# Nanobody mutations at the interface with a bacterial helix-turn-helix protein

The target was a bacterial helix-turn-helix domain-containing protein.

Target sequence: MEIKDIIKHIHCYMELQNNAERITQEDMAKRIGISKRAYSEYYRGNNKPLGMKVLLRMLNKLTNDEIIKIVRMWQEDETRGRKREKKEKII

Starting nanobody, numbered sequentially rather than by an antibody scheme: DVQLVESGGGSVQAGGSLRLSCAASGRNENTLMEAWFRQAPGKEREFVVAIWLKDRSASYADSVKGRFTISVDNAKDTVYLQMNSLKPEDTAVYYCAAGEVTDDDEGSQFYWGLGTQVTVSS

Co-folded model of the target and the binder:
């Protein structure tokens, strides 16, 4: 799981809170307190480092259950990645 | 694209039960969740319940907790909403929606069904 995948999930969760209506990237950026360009770079996965302060701002827009889901998805992907690496080393 | 078809609506007396179904087609690995919303005449659409398809965890609006139960049959790509202890204020058109993450710059998207009418009489 890459940082862009986390951003895309957060976007979807906030749209669910918005009665499942689209939130533009510009409006997402306003809600999070960053520029539209910065948000678009995160969303497209242009390997921009995600600052801890920005991440905390994003997480504070989510419910408690949604925060846990984001963190658990990351952990599960790391576990799956390690299993794939072990399989590639076994002939 | 995800297409959603609701069924199971109808008329029932207060205290009765109904089970709604939402059959999905076109789900993929990026389809994260499905939800029910409802809209009564002259009111804004309101959230009822969401279920995350992978782990089946659910989140309910306070007004329906303990009365409504959501479940999913991933073999049939169908979500069910069991509505018990129905009240006249539950009368509304019920809509199924699905949230999908995309890779394009437009972001995520919600797909909607056409709705099914639920009427609860006193």
């Amino acid at each position: 799981m890459e940082i862009k995948d986390i951003i895309k999930h957060i976007h979807c969760y906030m749209e669910l809170q918005n009665n499942a209506e689209r939130i533009t990237q510009e409006d997402m950026a306003k809600r999070i307190g960053i520029s539209k360009r910065a948000y678009s770079e995160y969303y497209r996965g242009n390997n921009k480092p995600l600052g801890m302060k920005v991440l905390l701002r994003m997480l504070n827009k989510l419910t408690n259950d949604e925060i846990i889901k984001i963190v658990r998805m990351w952990q599960e992907d790391e576990t799956r990645g390690r299993k794939r690496e072990k399989k590639e080393k076994i002939i | 694209d995800v297409q959603l078809v609701e069924s199971g609506g109808g008329s029932v007396q207060a205290g009765g039960s109904l089970r709604l179904s939402c059959a999905a087609s076109g789900r993929n690995e990026n389809t994260l969740m499905e939800a029910w919303f409802r809209q009564a005449p002259g009111k804004e659409r309101e959230f009822v319940v969401a279920i995350w398809l992978k782990d089946r965890s659910a989140s309910y609006a306070d007004s329906v907790k303990g009365r409504f139960t959501i479940s999913v049959d991933n073999a049939k790509d169908t979500v069910y909403l069991q509505m018990n202890s129905l009240k006249p204020e539950d009368t509304a058109v019920y809509y199924c929606a699905a949230g999908e993450v995309t890779d394009d710059d437009e972001g995520s998207q919600f797909y909607w069904g056409l709705g099914t009418q639920v009427t609860v009489s006193s």

All structures and binding outcomes were computed, and none was measured.

## Hydrophobic contacts of the CDRs

The first mutant, A35P with F110N, amounted to a predicted downgrade from the starting design, which remained the baseline. In the binder's CDR3, F110 had rested against target C12, E15, L16 and A20, whereas A35 in CDR1 only grazed L16. The mutant could not be placed reliably on the target. Losing the aromatic ring or straining the backbone with proline could each have been responsible.

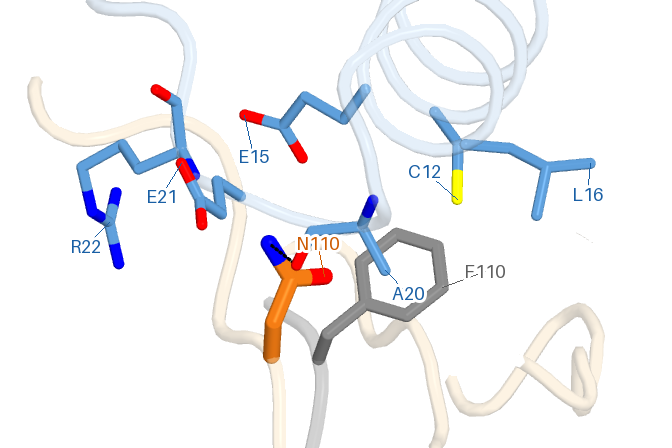
F110N beside target C12, E15, L16 and A20, with the old side chain in gray, the new one in orange and target residues in blue. Throughout, dashed lines are the polar contacts of just the one model drawn; the description keeps to bonds found in a majority of the models.

The W52L and D55V mutant was predicted to be a far stronger binder and became the baseline. In CDR2, W52 had covered target Y13, L16 and K69, and the smaller leucine kept only Y13. Position 55 exchanged a salt bridge with target K69 for nonpolar contact with M73, while binder K54 gained a salt bridge to target D77. Compact hydrophobic residues may have seated the loop better, although neither mutation was tested alone.

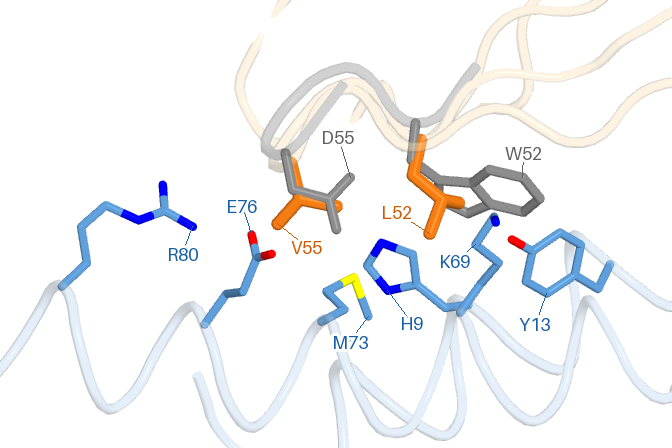
W52L and D55V near target Y13, K69 and M73, with the old binder laid onto the new pose.

Grafting V101H onto the baseline loosened its modelled grip, and the valine was kept. The CDR3 histidine preserved contact with target K8 and added packing and a hydrogen bond to Y43. However, the backbones of binder T102 and D103 lost their hydrogen bonds to target Y43 and R44, respectively, which may have outweighed the gain.

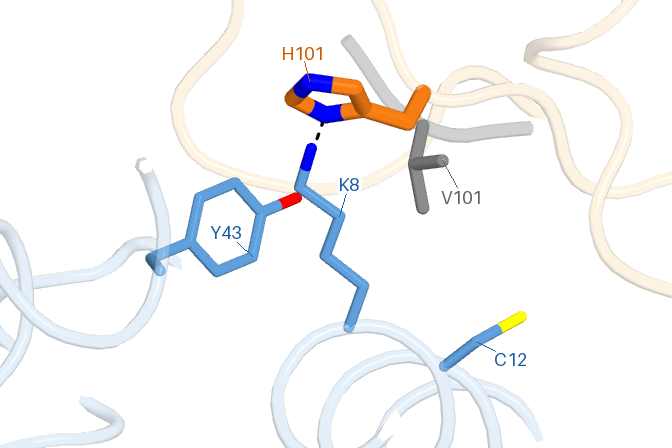
V101H with target K8, C12 and Y43.

L32F with F110Y was judged a large loss for predicted binding and was discarded. Binder L32 in CDR1 had lain against target K8 and H9, and F110 against the patch around C12 and L16. Both replacements added bulk, so crowding was plausible, but no dependable model of the complex emerged to show it.

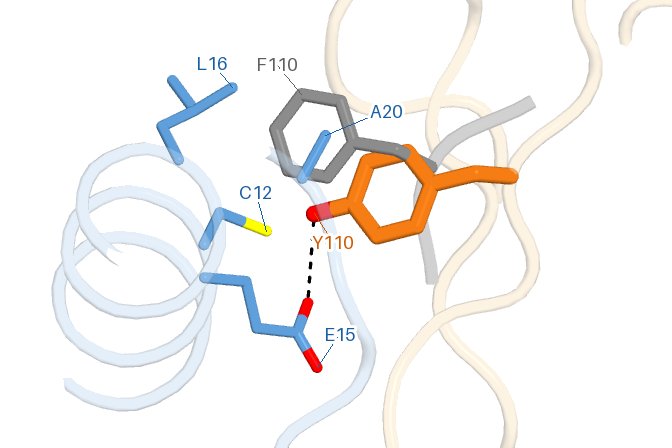
F110Y with target C12, E15, L16 and A20.

## Polar residues of CDR3 and the CDR2 loop

For L32M with D105E, the prediction was weaker binding than the baseline, and neither was retained. Methionine kept the contact with target H9 but not K8. In CDR3, D105 had formed salt bridges with target K36 and R44, whereas the longer glutamate held K36 and engaged Q25 in place of R44. The bridge from binder K54 to target D77 also disappeared, so reduced charge pairing may have contributed.

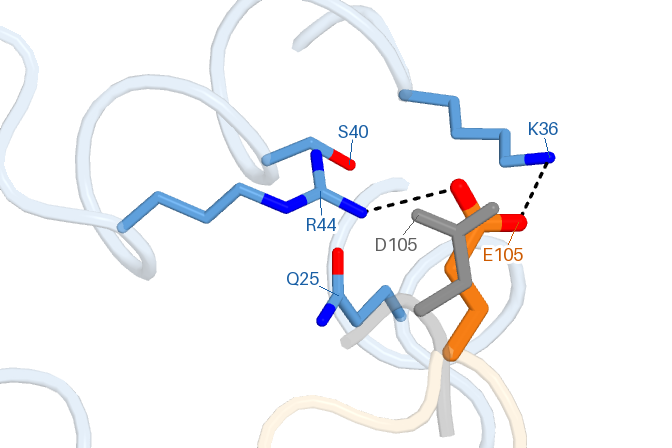
D105E with target Q25, K36, S40 and R44.

Introducing V55A and S108D produced a decline in computed binding, leaving the baseline unchanged. Alanine lost the valine's contact with target M73, and binder K54 again parted from target D77. In CDR3, S108 had touched target H11 and hydrogen-bonded to E15. Aspartate gained a hydrogen bond to target Y43 but brought a negative charge beside E15. Either that repulsion or the lost CDR2 contacts could have caused the decline.

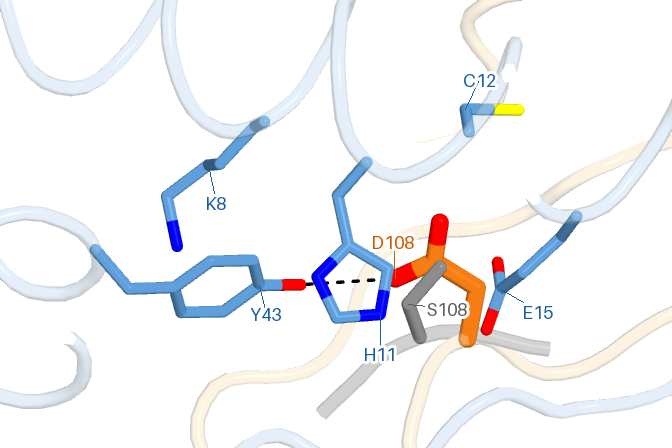
S108D with target H11, E15 and Y43.

S57V with D105W represented a severe downgrade in predicted binding and was dropped. Binder S57 in CDR2 had lain against target K69, and D105 had paired with target K36 and R44. Tryptophan put a large neutral ring where an acid had met these basic residues, a plausible mismatch. The mutant's position on the target was uncertain, however, and the two effects could not be separated.

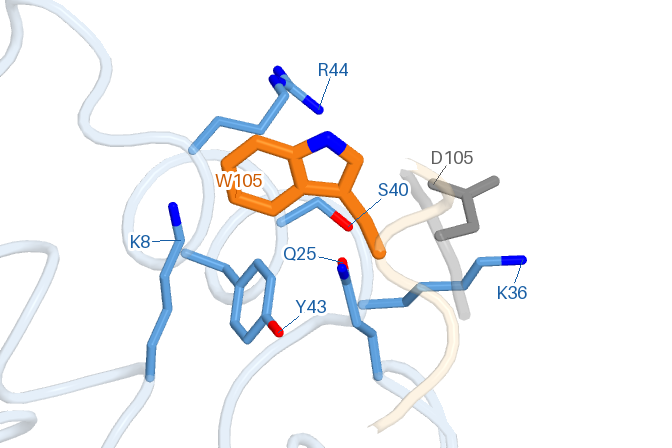
D105W with target Q25, K36 and R44.

The K54Y and S108G mutant was a stronger binder by prediction, and both mutations entered the baseline. In CDR2, K54 had formed a salt bridge with target D77 but sat near the positive charge of R80. Tyrosine avoided that repulsion, hydrogen-bonded to D77 and packed against target M1, M73 and D77. Glycine at 108 gave up the serine's contact with target H11 and bonded to E15 through its backbone. Binder L32, M33 and V55 also gained packing, and the benefit could not be assigned to either mutation alone.

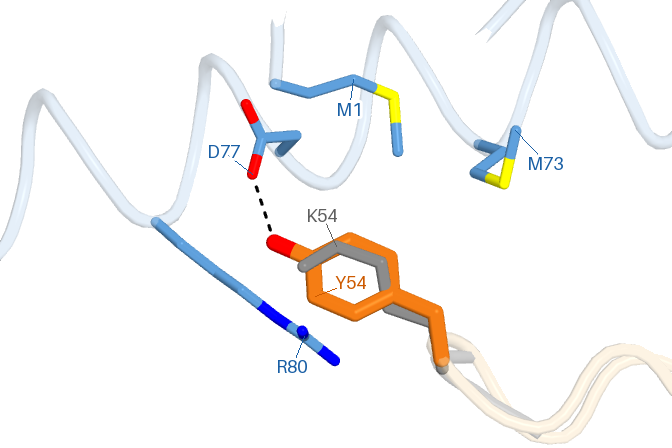
K54Y with target M1, M73, D77 and R80.

Adding V55K and F110Y to this baseline weakened its predicted hold, so neither was carried forward. Valine had packed against target M73 and E76, whereas lysine only brushed E76 despite their opposite charges. Y110 kept the phenylalanine's contacts and added a hydrogen bond to the backbone of target C12, but binder M33 lost its packing with target L16, as did Y54 with D77. The lost packing probably counted for more than the added bond.

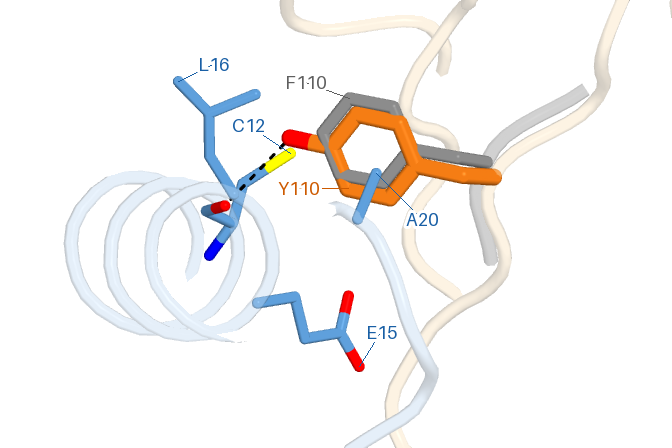
F110Y alongside target C12, E15, L16 and A20.

## The CDR3 hydrogen-bond network and the CDR2 flank

V101H, tested again on the current baseline, emerged as a gain for predicted binding and was adopted. Where valine had touched only target K8, histidine now packed against K8, H11, C12 and Y43 and hydrogen-bonded to E15 and Y43. The same mutation had been unfavorable before K54Y and S108G were present. Because binder S108 had itself contacted target H11 and E15, removing its side chain probably freed that site for the imidazole ring.

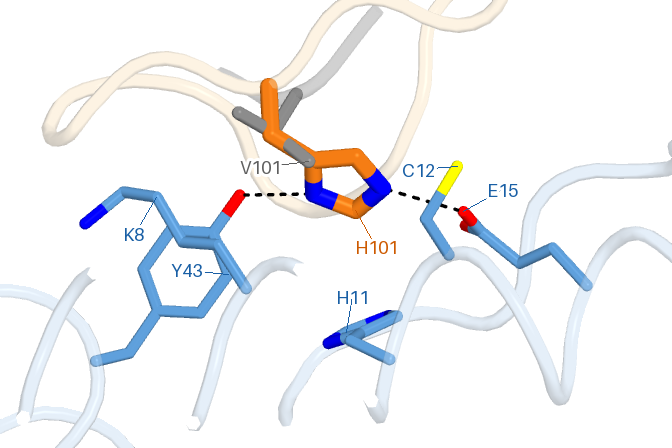
V101H with target K8, H11, C12, E15 and Y43.

For E106D, computed binding was about the same as the baseline, which kept its glutamate. Both CDR3 residues made a backbone-to-backbone hydrogen bond with target Q25. Aspartate added contacts that included a salt bridge to target R22 and packing against T24, while binder G108 lost its backbone bond to R22. These changes may have offset one another.

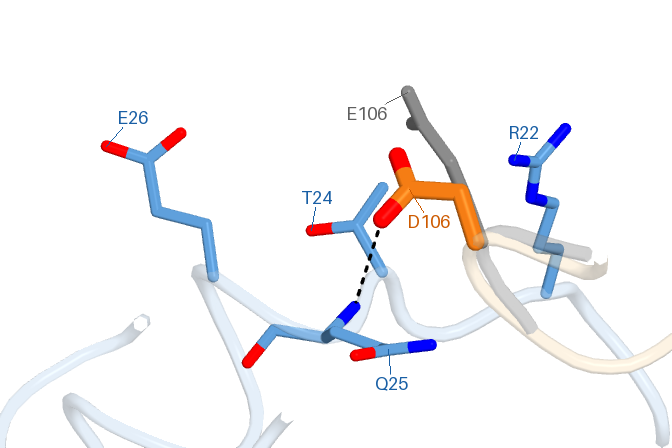
E106D with target R22, T24 and Q25.

Introducing S57K lowered the expected affinity, and the serine was retained. This CDR2 residue had rested against target K69, whereas lysine left that contact and scarcely reached Y13. A long, positive side chain may have been poorly suited to a site beside a target lysine.

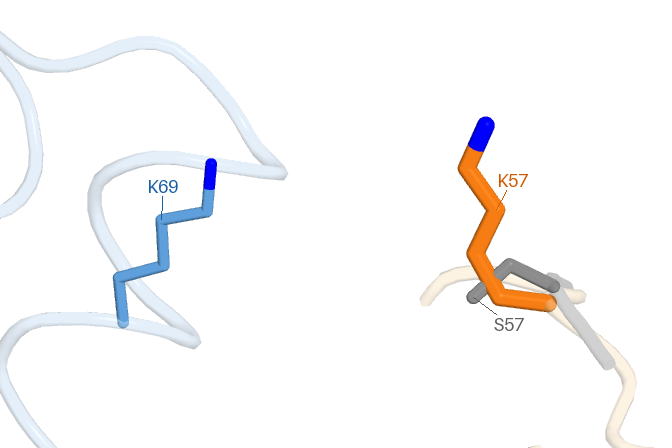
S57K with target K69.

D103N was an essentially neutral mutation for predicted binding and was not adopted. The CDR3 aspartate had formed salt bridges with target K4 and K8. Asparagine replaced them with a hydrogen bond to K8 and preserved the packing and backbone bond with target R44. The negative charge therefore appeared dispensable when a polar group of similar shape remained.

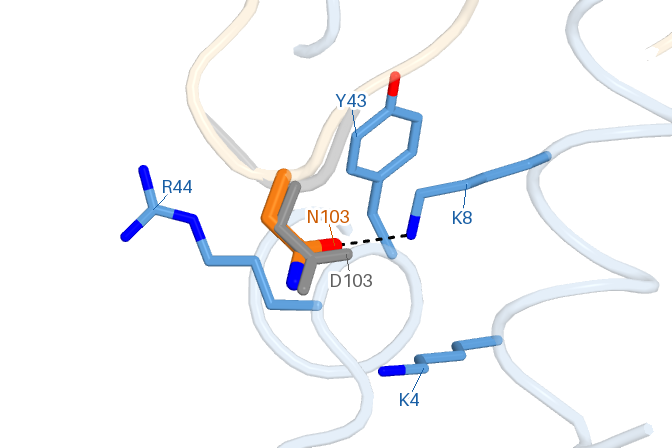
D103N with target K4, K8 and R44.

The G108N mutant was modelled as a far weaker binder than the baseline, so glycine stayed. Asparagine kept the backbone bonds to target E15 and R22 and added side-chain contacts with E15. However, binder H101 lost its packing against target H11, and in CDR2, Y54 and V55 lost contacts with target R80 and E76, respectively. This fitted the idea that a side chain at 108 competed with H101, although the contacts did not fully explain the size of the drop.

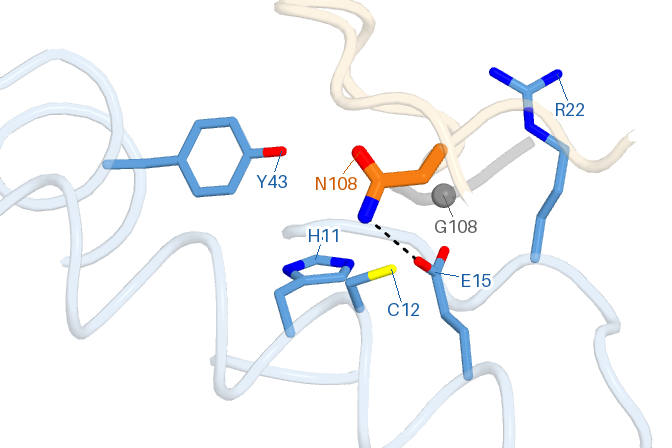
G108N with target H11, E15 and R22.

## The surface facing target Y13, L16 and A20

Grafting M33Y and S59H onto the baseline greatly loosened its predicted grip, and both were rejected. In CDR1, M33 had packed against target H9, C12 and Y13, whereas tyrosine met C12, L16 and A20 and hydrogen-bonded to E15. In CDR2, histidine replaced a marginally involved serine and engaged target Y13, L16 and E66. The binder shifted, and its framework residue F37 lost contact with target L16 and N19. The larger side chains apparently made their contacts at the expense of the overall fit.

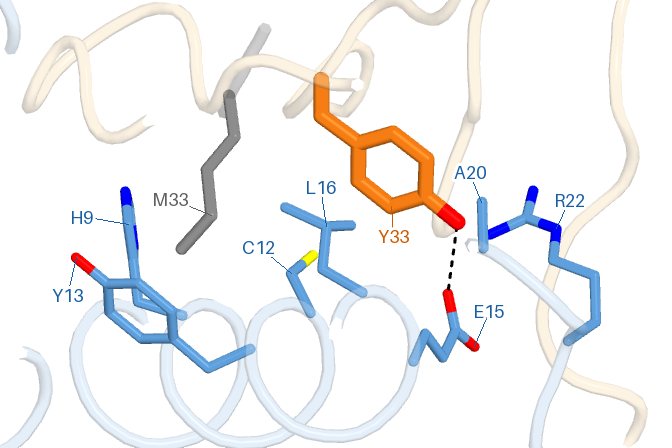
M33Y with target H9, C12, Y13, E15, L16 and A20.

A58G with F110V registered as a large loss in computed binding and was set aside. In CDR2, A58 had made a backbone hydrogen bond to target K69, which glycine did not maintain. Valine at 110 made no lasting contact with the target, abandoning C12, E15, L16 and A20. The binder again moved, separating its F37 from target L16 and N19. Loss of the ring was a likely cause, though added flexibility at 58 could have contributed.

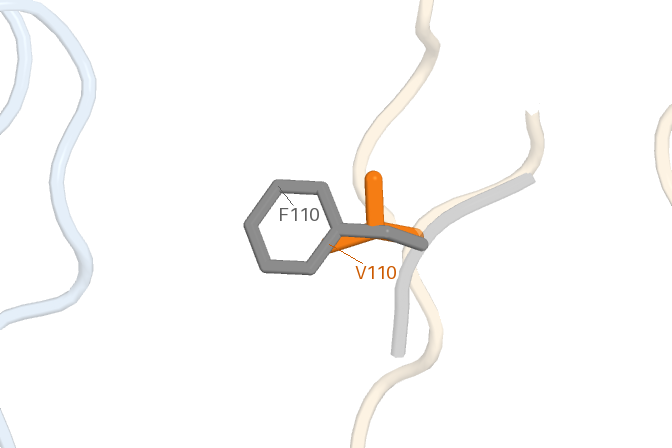
F110V with the old binder laid onto the new pose and no target residue close enough to be drawn.

Introducing A35W and D105A gave a steep decline in predicted binding, and the baseline stood. Binder A35 had only skimmed target L16, whereas tryptophan pressed against A20 and R22 and bonded to the A20 backbone. Position 105 lost its backbone hydrogen bond to target Q25. The binding geometry changed, and binder L32, M33 and F37 each lost packing, suggesting that the indole was too large for the original arrangement. Its effect was not isolated from that of D105A.

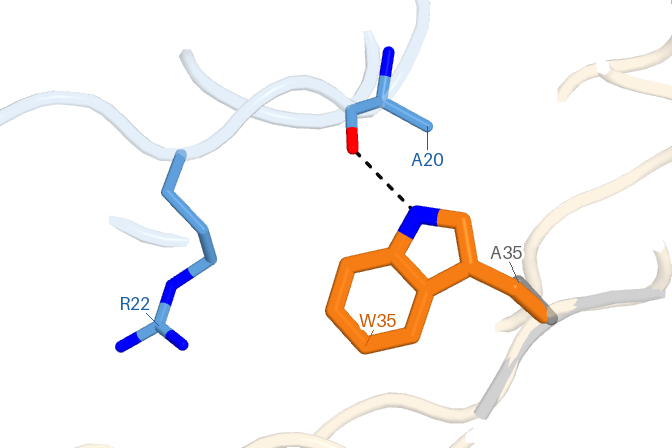
A35W near target A20 and R22, with the old binder laid onto the new pose.

## The interface as a whole

The best design carried W52L, K54Y, D55V, V101H and S108G. It had a confidently modelled interface and was predicted to bind far better than the starting nanobody.

Final sequence: DVQLVESGGGSVQAGGSLRLSCAASGRNENTLMEAWFRQAPGKEREFVVAILLYVRSASYADSVKGRFTISVDNAKDTVYLQMNSLKPEDTAVYYCAAGEHTDDDEGGQFYWGLGTQVTVSS

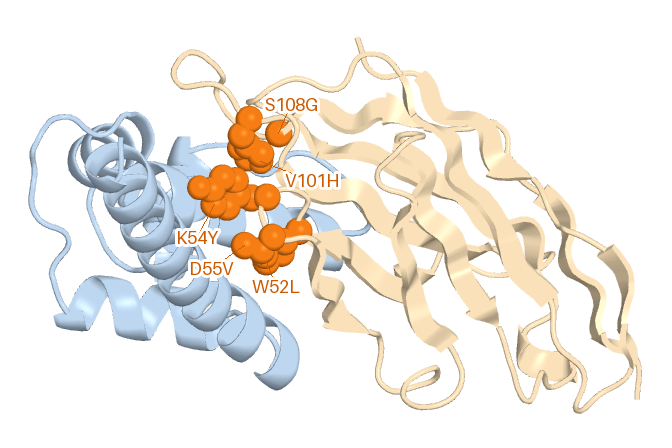
The final complex, with the target in pale blue, the binder in pale orange and side chains that differ from the start as orange spheres.

The predictions favored a hydrophobic center in which binder F110, supported by framework F37, F47 and W112, covered the target surface around L16 and A20, with binder L32 and M33 near target H9. In CDR2, they favored compact nonpolar residues at 52 and 55 around target M73, and a neutral aromatic at 54 able to hydrogen-bond to target D77. In CDR3, they favored histidine at 101 against target H11, E15 and Y43, but only in the background containing G108 and Y54. Binder positions 103 and 106 tolerated conservative polar replacements that kept their backbone bonds.

The predictions disfavored lysine at binder position 57 and asparagine in place of G108. Paired mutants that replaced F110, L32, V55 or D105, or enlarged residue 33 or 35, also fared worse, although individual effects there remained unresolved. New local contacts were generally not rewarded when they displaced the binder or disrupted its existing contacts.